A lysine near the start of the target, a post-transcriptional regulator from Enterococcus, lies within reach of an antibody's heavy CDR-H3 loop, which meets it with acidic side chains and backbone hydrogen bonds. Around it is a mostly helical site with tryptophans and other basic residues. All structures and binding outcomes here come from computation rather than measurement.

The target sequence is: MKWWEKWYFGKSLRQKLSEFHGAGYEHVTIAELWEYCQWLWSKKKVQKKSEQRQLLQQVTPYDFFDYQQIQIRTHQESLQEMEDFSDLF

The starting antibody Fv is: VH: QITLKESGPTLVKPTQTLTLTCTVSGFSLTDYGVNWIRQPPGKALEWLGVIFGNGPTEYNAAFMSRLTITKDNSKNQVVLTMNNMDPVDTATYYCAREFELDWAYTFDYWGQGTLVTVSS VL: DIQMTQSPSSLSASVGDRVTITCKASQDILYFVAWYQQKPGKAPKLLIYDAKTRFTGVPDRFSGSGYGTDFTFTISSLQPEDIATYFCQQANDYPLTFGQGTKLEIK

Predicted starting complex, target first:
Amino acid sequence: MKWWEKWYFGKSLRQKLSEFHGAGYEHVTIAELWEYCQWLWSKKKVQKKSEQRQLLQQVTPYDFFDYQQIQIRTHQESLQEMEDFSDLF
Amino acid sequence: QITLKESGPTLVKPTQTLTLTCTVSGFSLTDYGVNWIRQPPGKALEWLGVIFGNGPTEYNAAFMSRLTITKDNSKNQVVLTMNNMDPVDTATYYCAREFELDWAYTFDYWGQGTLVTVSS
Amino acid sequence: DIQMTQSPSSLSASVGDRVTITCKASQDILYFVAWYQQKPGKAPKLLIYDAKTRFTGVPDRFSGSGYGTDFTFTISSLQPEDIATYFCQQANDYPLTFGQGTKLEIK
Repeated sequence: MKWWEKWYFGKSLRQKLSEFHGAGYEHVTIAELWEYCQWLWSKKKVQKKSEQRQLLQQVTPYDFFDYQQIQIRTHQESLQEMEDFSDLF
Repeated sequence: QITLKESGPTLVKPTQTLTLTCTVSGFSLTDYGVNWIRQPPGKALEWLGVIFGNGPTEYNAAFMSRLTITKDNSKNQVVLTMNNMDPVDTATYYCAREFELDWAYTFDYWGQGTLVTVSS
Repeated sequence: DIQMTQSPSSLSASVGDRVTITCKASQDILYFVAWYQQKPGKAPKLLIYDAKTRFTGVPDRFSGSGYGTDFTFTISSLQPEDIATYFCQQANDYPLTFGQGTKLEIK
């Protein structure tokens, strides 16, 4: 994390986190939201910071948890591939 | 090794301007915000303000009319200027580095502090 | 401004005791609280950030908890070197504000 990311996005991320926690998802952290936002901005090819912050304001728990389920499945598939090469470890 | 060190006058007369310098080592002022915090004797710490890596500042509204924070990245120096000093401004003044690993506003490294006494 | 009300103001305890210090924020700050240790004549040292995360090198006898407005700092087994003043800081929004501190002494 760079200081300008904290300066520019920090308040918006904390506001979004408060929305998630108010909806009952108190285990969600800013680090997890930040990871999702970076993935979302890359996926939608949004480079302008003001538009990135606009997208952040539209983030929902449904889309966030859908992303997390995809990441969990991808990680599990990578671990299985590593286990197939376990003789090297 | 990361260090911060405050330097400047230890005695200031009422109405005079205080100038303190924070000299940093072990990190770049372009990468980290540096904050000024003071502690009046026997009282809680008071946050004064911050200067960020690219130069923007934030000030505590209670001090902002007489407070300026500037820096020189090439000299590794952050400068606090506080006008119109009063005996209630007697405190130990610290500079502190912004903690990079959280999304909040915490301070991982502090200078040793310098006591500034304001009296006639 | 967010006020941080810390209690107790001072505390006396024996080596090996469990010590608990509390801070109450005047408004919701989620988990954005930090705890510092300050020994006499020394600068503060960060112990806990994000309410419960220990800073690098901090012994595991130091812990924190809480969410919203009510936060707790605990030393599970007090050591002689833990004589210091401890204080909380809300790290959520400017102006950053601090508890008044708890002076911890060994009996």

Numbering runs sequentially along each chain, making that lysine target K6. Antibody residues are marked heavy or light. Each round edits the parent sequence, the best design so far.

Heavy D102, in CDR-H3, makes a salt bridge and a backbone hydrogen bond with target K6. Would ordering heavy D102T give a better binder than the start?

Yes, a better binder is predicted, and the edit is kept. Threonine retains the backbone bond without the salt bridge. Heavy P56 gains contact with target W7 and heavy E100 with target W3, while light Y31 leaves target H21. The charge may be dispensable because heavy E98 already pairs with the lysine.

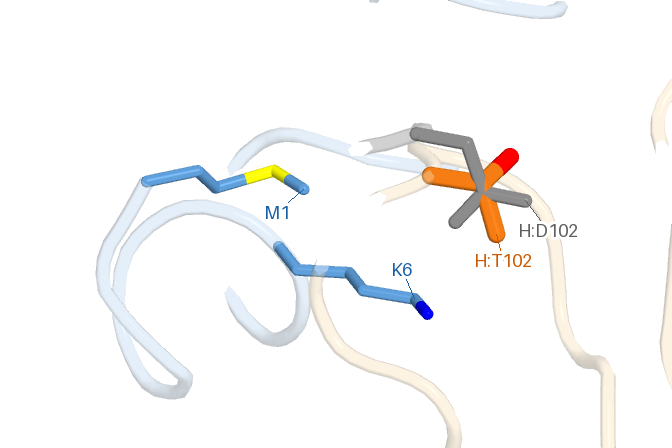
Heavy D102T is shown with the old side chain in gray, the new one in orange, and target M1 and K6 in blue. Dashes in these pictures mark polar contacts in a single prediction; a bond that most other predictions lack is treated as absent in the text.

Heavy P56, in CDR-H2, rests against target W3 and W7, and light N92, in CDR-L3, makes a backbone hydrogen bond to target R14. If heavy P56D and light N92W were made, would binding suffer?

No, predicted binding improves, and both edits join the parent sequence. Heavy D56 touches only target W7, and heavy F52 also loses target W3. Light W92 keeps the backbone bond and lies against target R14. An indole is a favorable partner for arginine, which may explain the gain, though the edits are not tested separately.

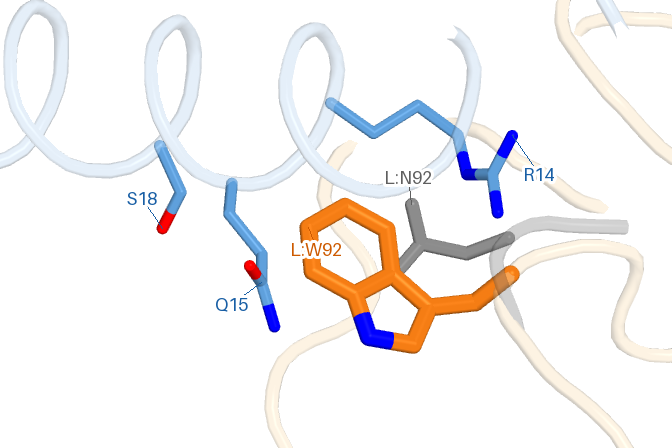
Light N92W is shown with target R14, Q15 and S18.

Heavy T30, in CDR-H1, makes a backbone hydrogen bond to target W3, while light W92 leans on target R14. With heavy T30F and light W92Q, does the binder become less sticky?

Yes, it is predicted to be far less sticky, so neither edit stays. Both backbone bonds survive and heavy E100 gains a salt bridge to target K6, but glutamine does not pack against target R14. That loss is a plausible cause, although heavy F30 may share the blame.

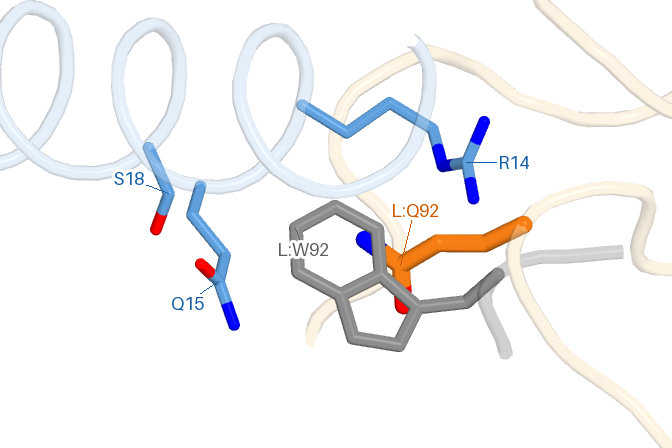
Light W92Q is shown with target R14, Q15 and S18.

Heavy W103, in CDR-H3, nestles among target M1, E5, K6, G10, L13, I30 and W34, with a backbone hydrogen bond to target R14. Would ordering heavy W103F give a better binder?

No, the prediction is a far worse binder, and the parent sequence stands. Phenylalanine keeps the other contacts but loses target E5, K6 and G10. The smaller ring probably leaves this largely hydrophobic pocket partly empty.

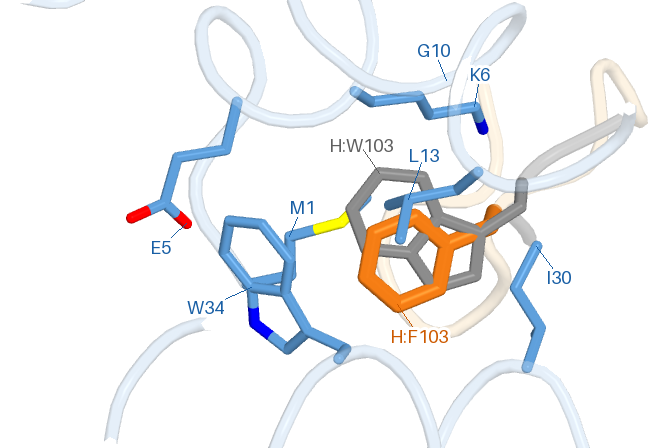
Heavy W103F is shown among target M1, E5, K6, G10, L13, I30 and W34.

Heavy N54, in CDR-H2, touches target W3, and light W92 covers target R14. If heavy N54W and light W92D were made, would binding suffer?

Yes, modelled binding suffers greatly, and the pair is dropped. Heavy W54 reaches target W3, W4 and W7, and light D92 trades packing for a salt bridge with target R14. Contacts around target W3 rearrange, while target K6 loses its salt bridge to heavy E98 and its backbone bond from heavy F99. The new contacts apparently cannot repay the losses at the two basic residues.

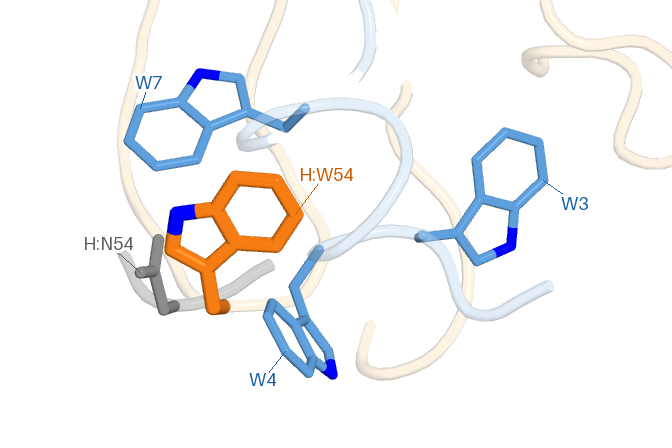
Heavy N54W is shown with target W3, W4 and W7.

Heavy F52, in CDR-H2, sits against target W7, and heavy E100, in CDR-H3, against target W3. With heavy F52L and E100L, does the binder become less sticky?

No, it is predicted to become stickier, and both edits are carried forward. Heavy L52 touches both tryptophans, while heavy L100 keeps target W3 and adds a hydrogen bond between its backbone and that of target M1. Heavy E58 and light Y94 now meet target W7, and heavy E98 packs against target K6. Together the leucines seem to fit this nonpolar patch more closely.

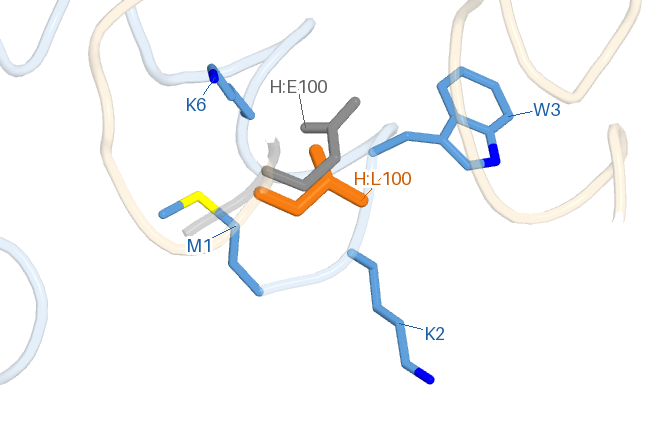
Heavy E100L is shown with target M1, K2, W3 and K6.

Heavy E58, in CDR-H2, contacts target W7, and light D93, in CDR-L3, lies against target K11 in a salt bridge. Would ordering heavy E58Y with light D93Y give a better binder?

No, a worse binder is expected, so the parent sequence is unchanged. Each tyrosine touches the same partner as before, and heavy V50 and E98 gain contact with target W7, but the salt bridge disappears. Losing that charge pair may outweigh the added packing.

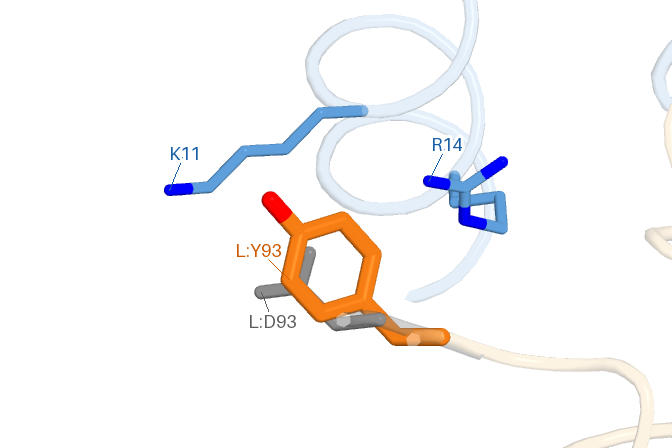
Light D93Y is shown with target K11 and R14.

Heavy L100 bonds to the backbone of target M1 and touches target W3, while heavy W103 fills its pocket, which now includes target F9. If heavy L100W and W103Y were made, would binding suffer?

Yes, predicted binding suffers badly, and both edits are discarded. The antibody cannot be placed reliably on the target, so contacts offer no explanation. Crowding at heavy 100 and a hydroxyl in the pocket are only guesses.

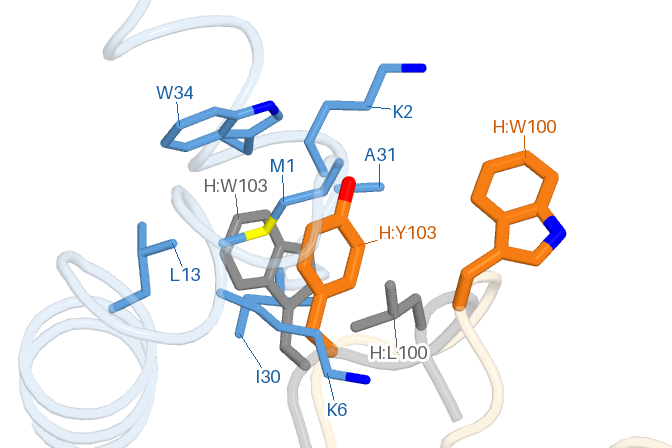
Heavy W103Y and L100W are shown with target M1, K2, K6, L13, I30, A31 and W34.

Heavy W103 occupies the pocket beside target L13, and light W92 rests on target R14. With heavy W103F and light W92T, does the binder become less sticky?

Yes, it is computed to be much less sticky, and the parent sequence stays. Heavy F103 misses target E5, F9 and G10. Light T92 replaces packing with a hydrogen bond to target R14, while heavy Y105 loses hold of that arginine. Given round 4, the underfilled pocket could suffice as a cause, leaving the threonine's share unclear.

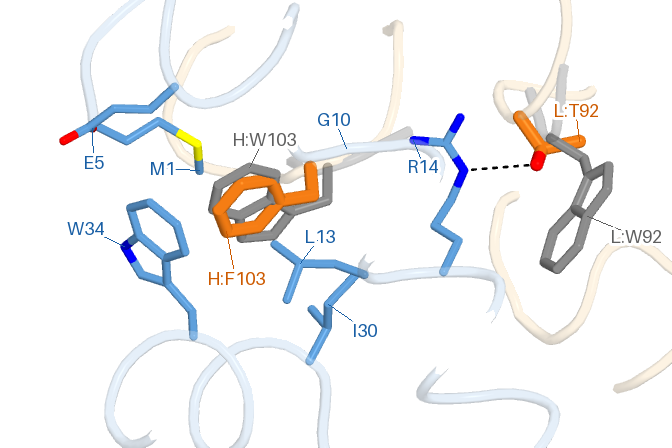
Heavy W103F and light W92T are shown with target M1, E5, G10, L13, R14, I30 and W34.

Light L30, in CDR-L1, touches target L17 and S18, and heavy W103 spans the pocket from target E5 to W34. Would ordering heavy W103L with light L30D give a better binder?

No, a far worse binder is predicted, and neither edit is kept. Heavy L103 packs only against target M1, L13, R14 and I30, and heavy L100 loses its backbone bond. Light D30 leaves target L17 and hydrogen bonds to target H21. Leucine is hydrophobic but probably too small for the pocket, though the aspartate may also cost something.

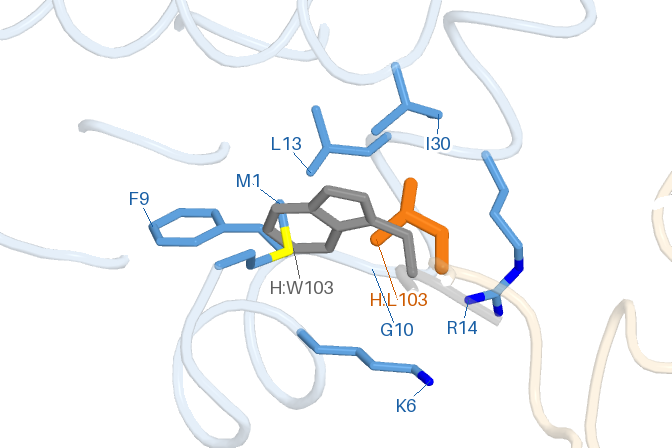
Heavy W103L is shown with target M1, K6, F9, G10, L13, R14 and I30.

Heavy W103, in its pocket, and light W92, against target R14, both make backbone hydrogen bonds to that arginine. If heavy W103F and light W92Q were made, would binding suffer?

Yes, computed binding falls sharply, so the pair is set aside. Those bonds persist, but heavy F103 loses target E5 and F9, and light Q92 no longer packs against the arginine. Heavy L100 and Y105 also lose hydrogen bonds. New contacts from light Y31 to target H21 and I30 seem a poor exchange for the two indoles.

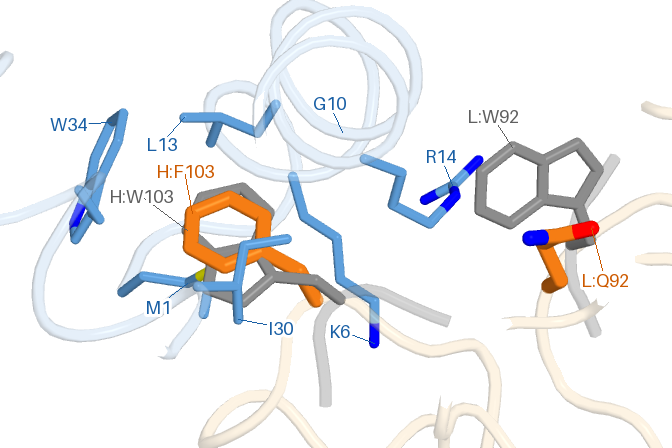
Heavy W103F and light W92Q are shown with target M1, K6, G10, L13, R14, I30 and W34.

Heavy Y105, in CDR-H3, lies against target K6 and R14 and hydrogen bonds to the latter. With heavy Y105F, does the binder become less sticky?

No, it is predicted to be about equally sticky, and the parent sequence keeps tyrosine. Phenylalanine preserves the packing without the hydrogen bond, suggesting that the hydroxyl adds little.

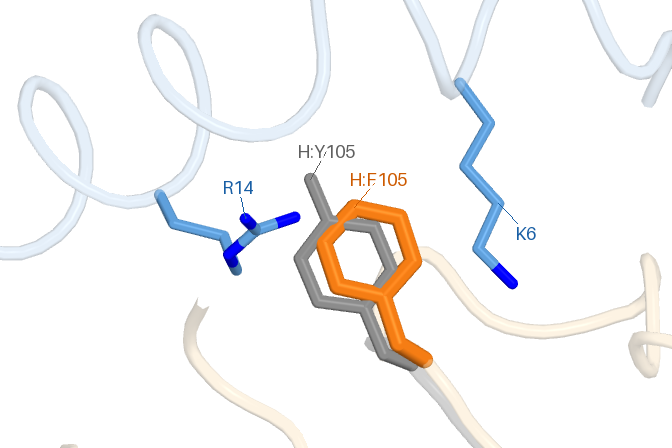
Heavy Y105F is shown with target K6 and R14.

Heavy L100 touches target W3 and bonds to the backbone of target M1, while heavy Y105 contacts target K6 and R14. Would ordering heavy L100M with Y105F give a better binder?

No, the modelled binder is worse and is not adopted. Heavy M100 touches target M1, W3 and K6 but lacks the backbone bond, and heavy F105 again keeps only its packing. Since heavy Y105F alone changes little, the methionine is the likelier cause, perhaps through that lost backbone bond.

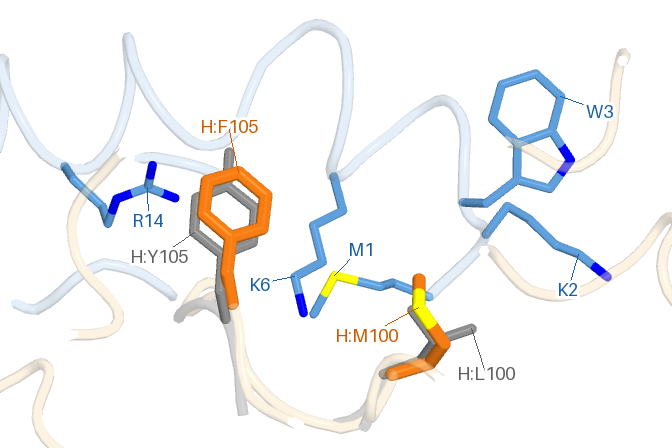
Heavy L100M and Y105F are shown with target M1, K2, W3, K6 and R14.

Heavy T106, in CDR-H3, only grazes target K6. If heavy T106S were made, would binding suffer?

No, predicted binding holds roughly steady, and the parent sequence remains. Serine makes no lasting target contact, so the missing methyl group probably matters little. Heavy Y105 loses its hydrogen bond to target R14, again at no evident cost.

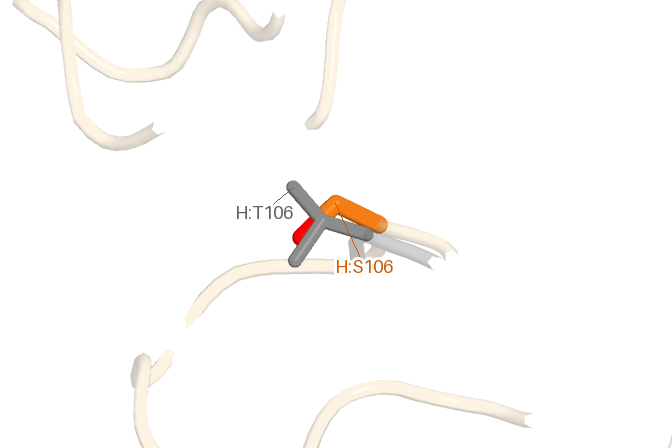
Heavy T106S is shown with no target residue close enough to draw.

Light Y94, in CDR-L3, rests against target W7. With light Y94M, does the binder become less sticky?

No, it is expected to be about as sticky, and the edit is not taken up. Methionine keeps the contact, and heavy V50 and E98 also reach target W7. A flexible nonpolar side chain can apparently stand in for the ring here.

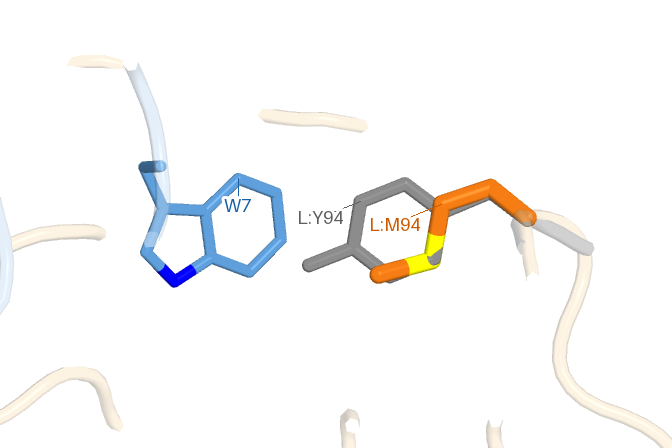
Light Y94M is shown with target W7.

The best design overall comes from round 6 and is predicted to bind far better than the start. It carries heavy F52L, P56D, E100L and D102T, together with light N92W.

Its sequence is: VH: QITLKESGPTLVKPTQTLTLTCTVSGFSLTDYGVNWIRQPPGKALEWLGVILGNGDTEYNAAFMSRLTITKDNSKNQVVLTMNNMDPVDTATYYCAREFLLTWAYTFDYWGQGTLVTVSS VL: DIQMTQSPSSLSASVGDRVTITCKASQDILYFVAWYQQKPGKAPKLLIYDAKTRFTGVPDRFSGSGYGTDFTFTISSLQPEDIATYFCQQAWDYPLTFGQGTKLEIK

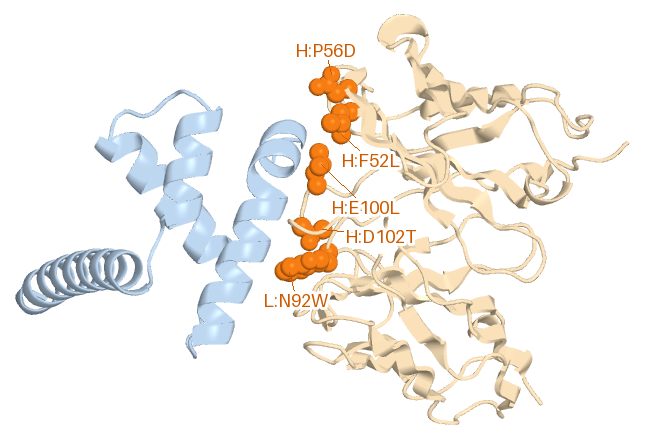
The whole final complex shows the target in pale blue and the binder in pale orange, with side chains that differ from the start as orange spheres.

The predictions favor, above all, tryptophan at heavy 103, filling the pocket lined by target M1, F9, G10, L13, I30 and W34. Phenylalanine alone fares far worse, as do paired edits containing tyrosine or leucine there. They also favor tryptophan at light 92 against target R14, although that position always changes alongside another.

Around target M1, W3 and W7, the favored combination is leucine at heavy 52 and 100, with the backbone bond to target M1 intact. The best design keeps acids at heavy 98 and light 93, facing target K6 and K11, while neutral threonine is preferred to aspartate at heavy 102. Heavy 105 tolerates phenylalanine, heavy 106 serine and light 94 methionine.

The predictions argue against shrinking the pocket tryptophan, exchanging the indole on target R14 for a small polar side chain, or adding aromatic bulk at the expense of the remaining salt bridges.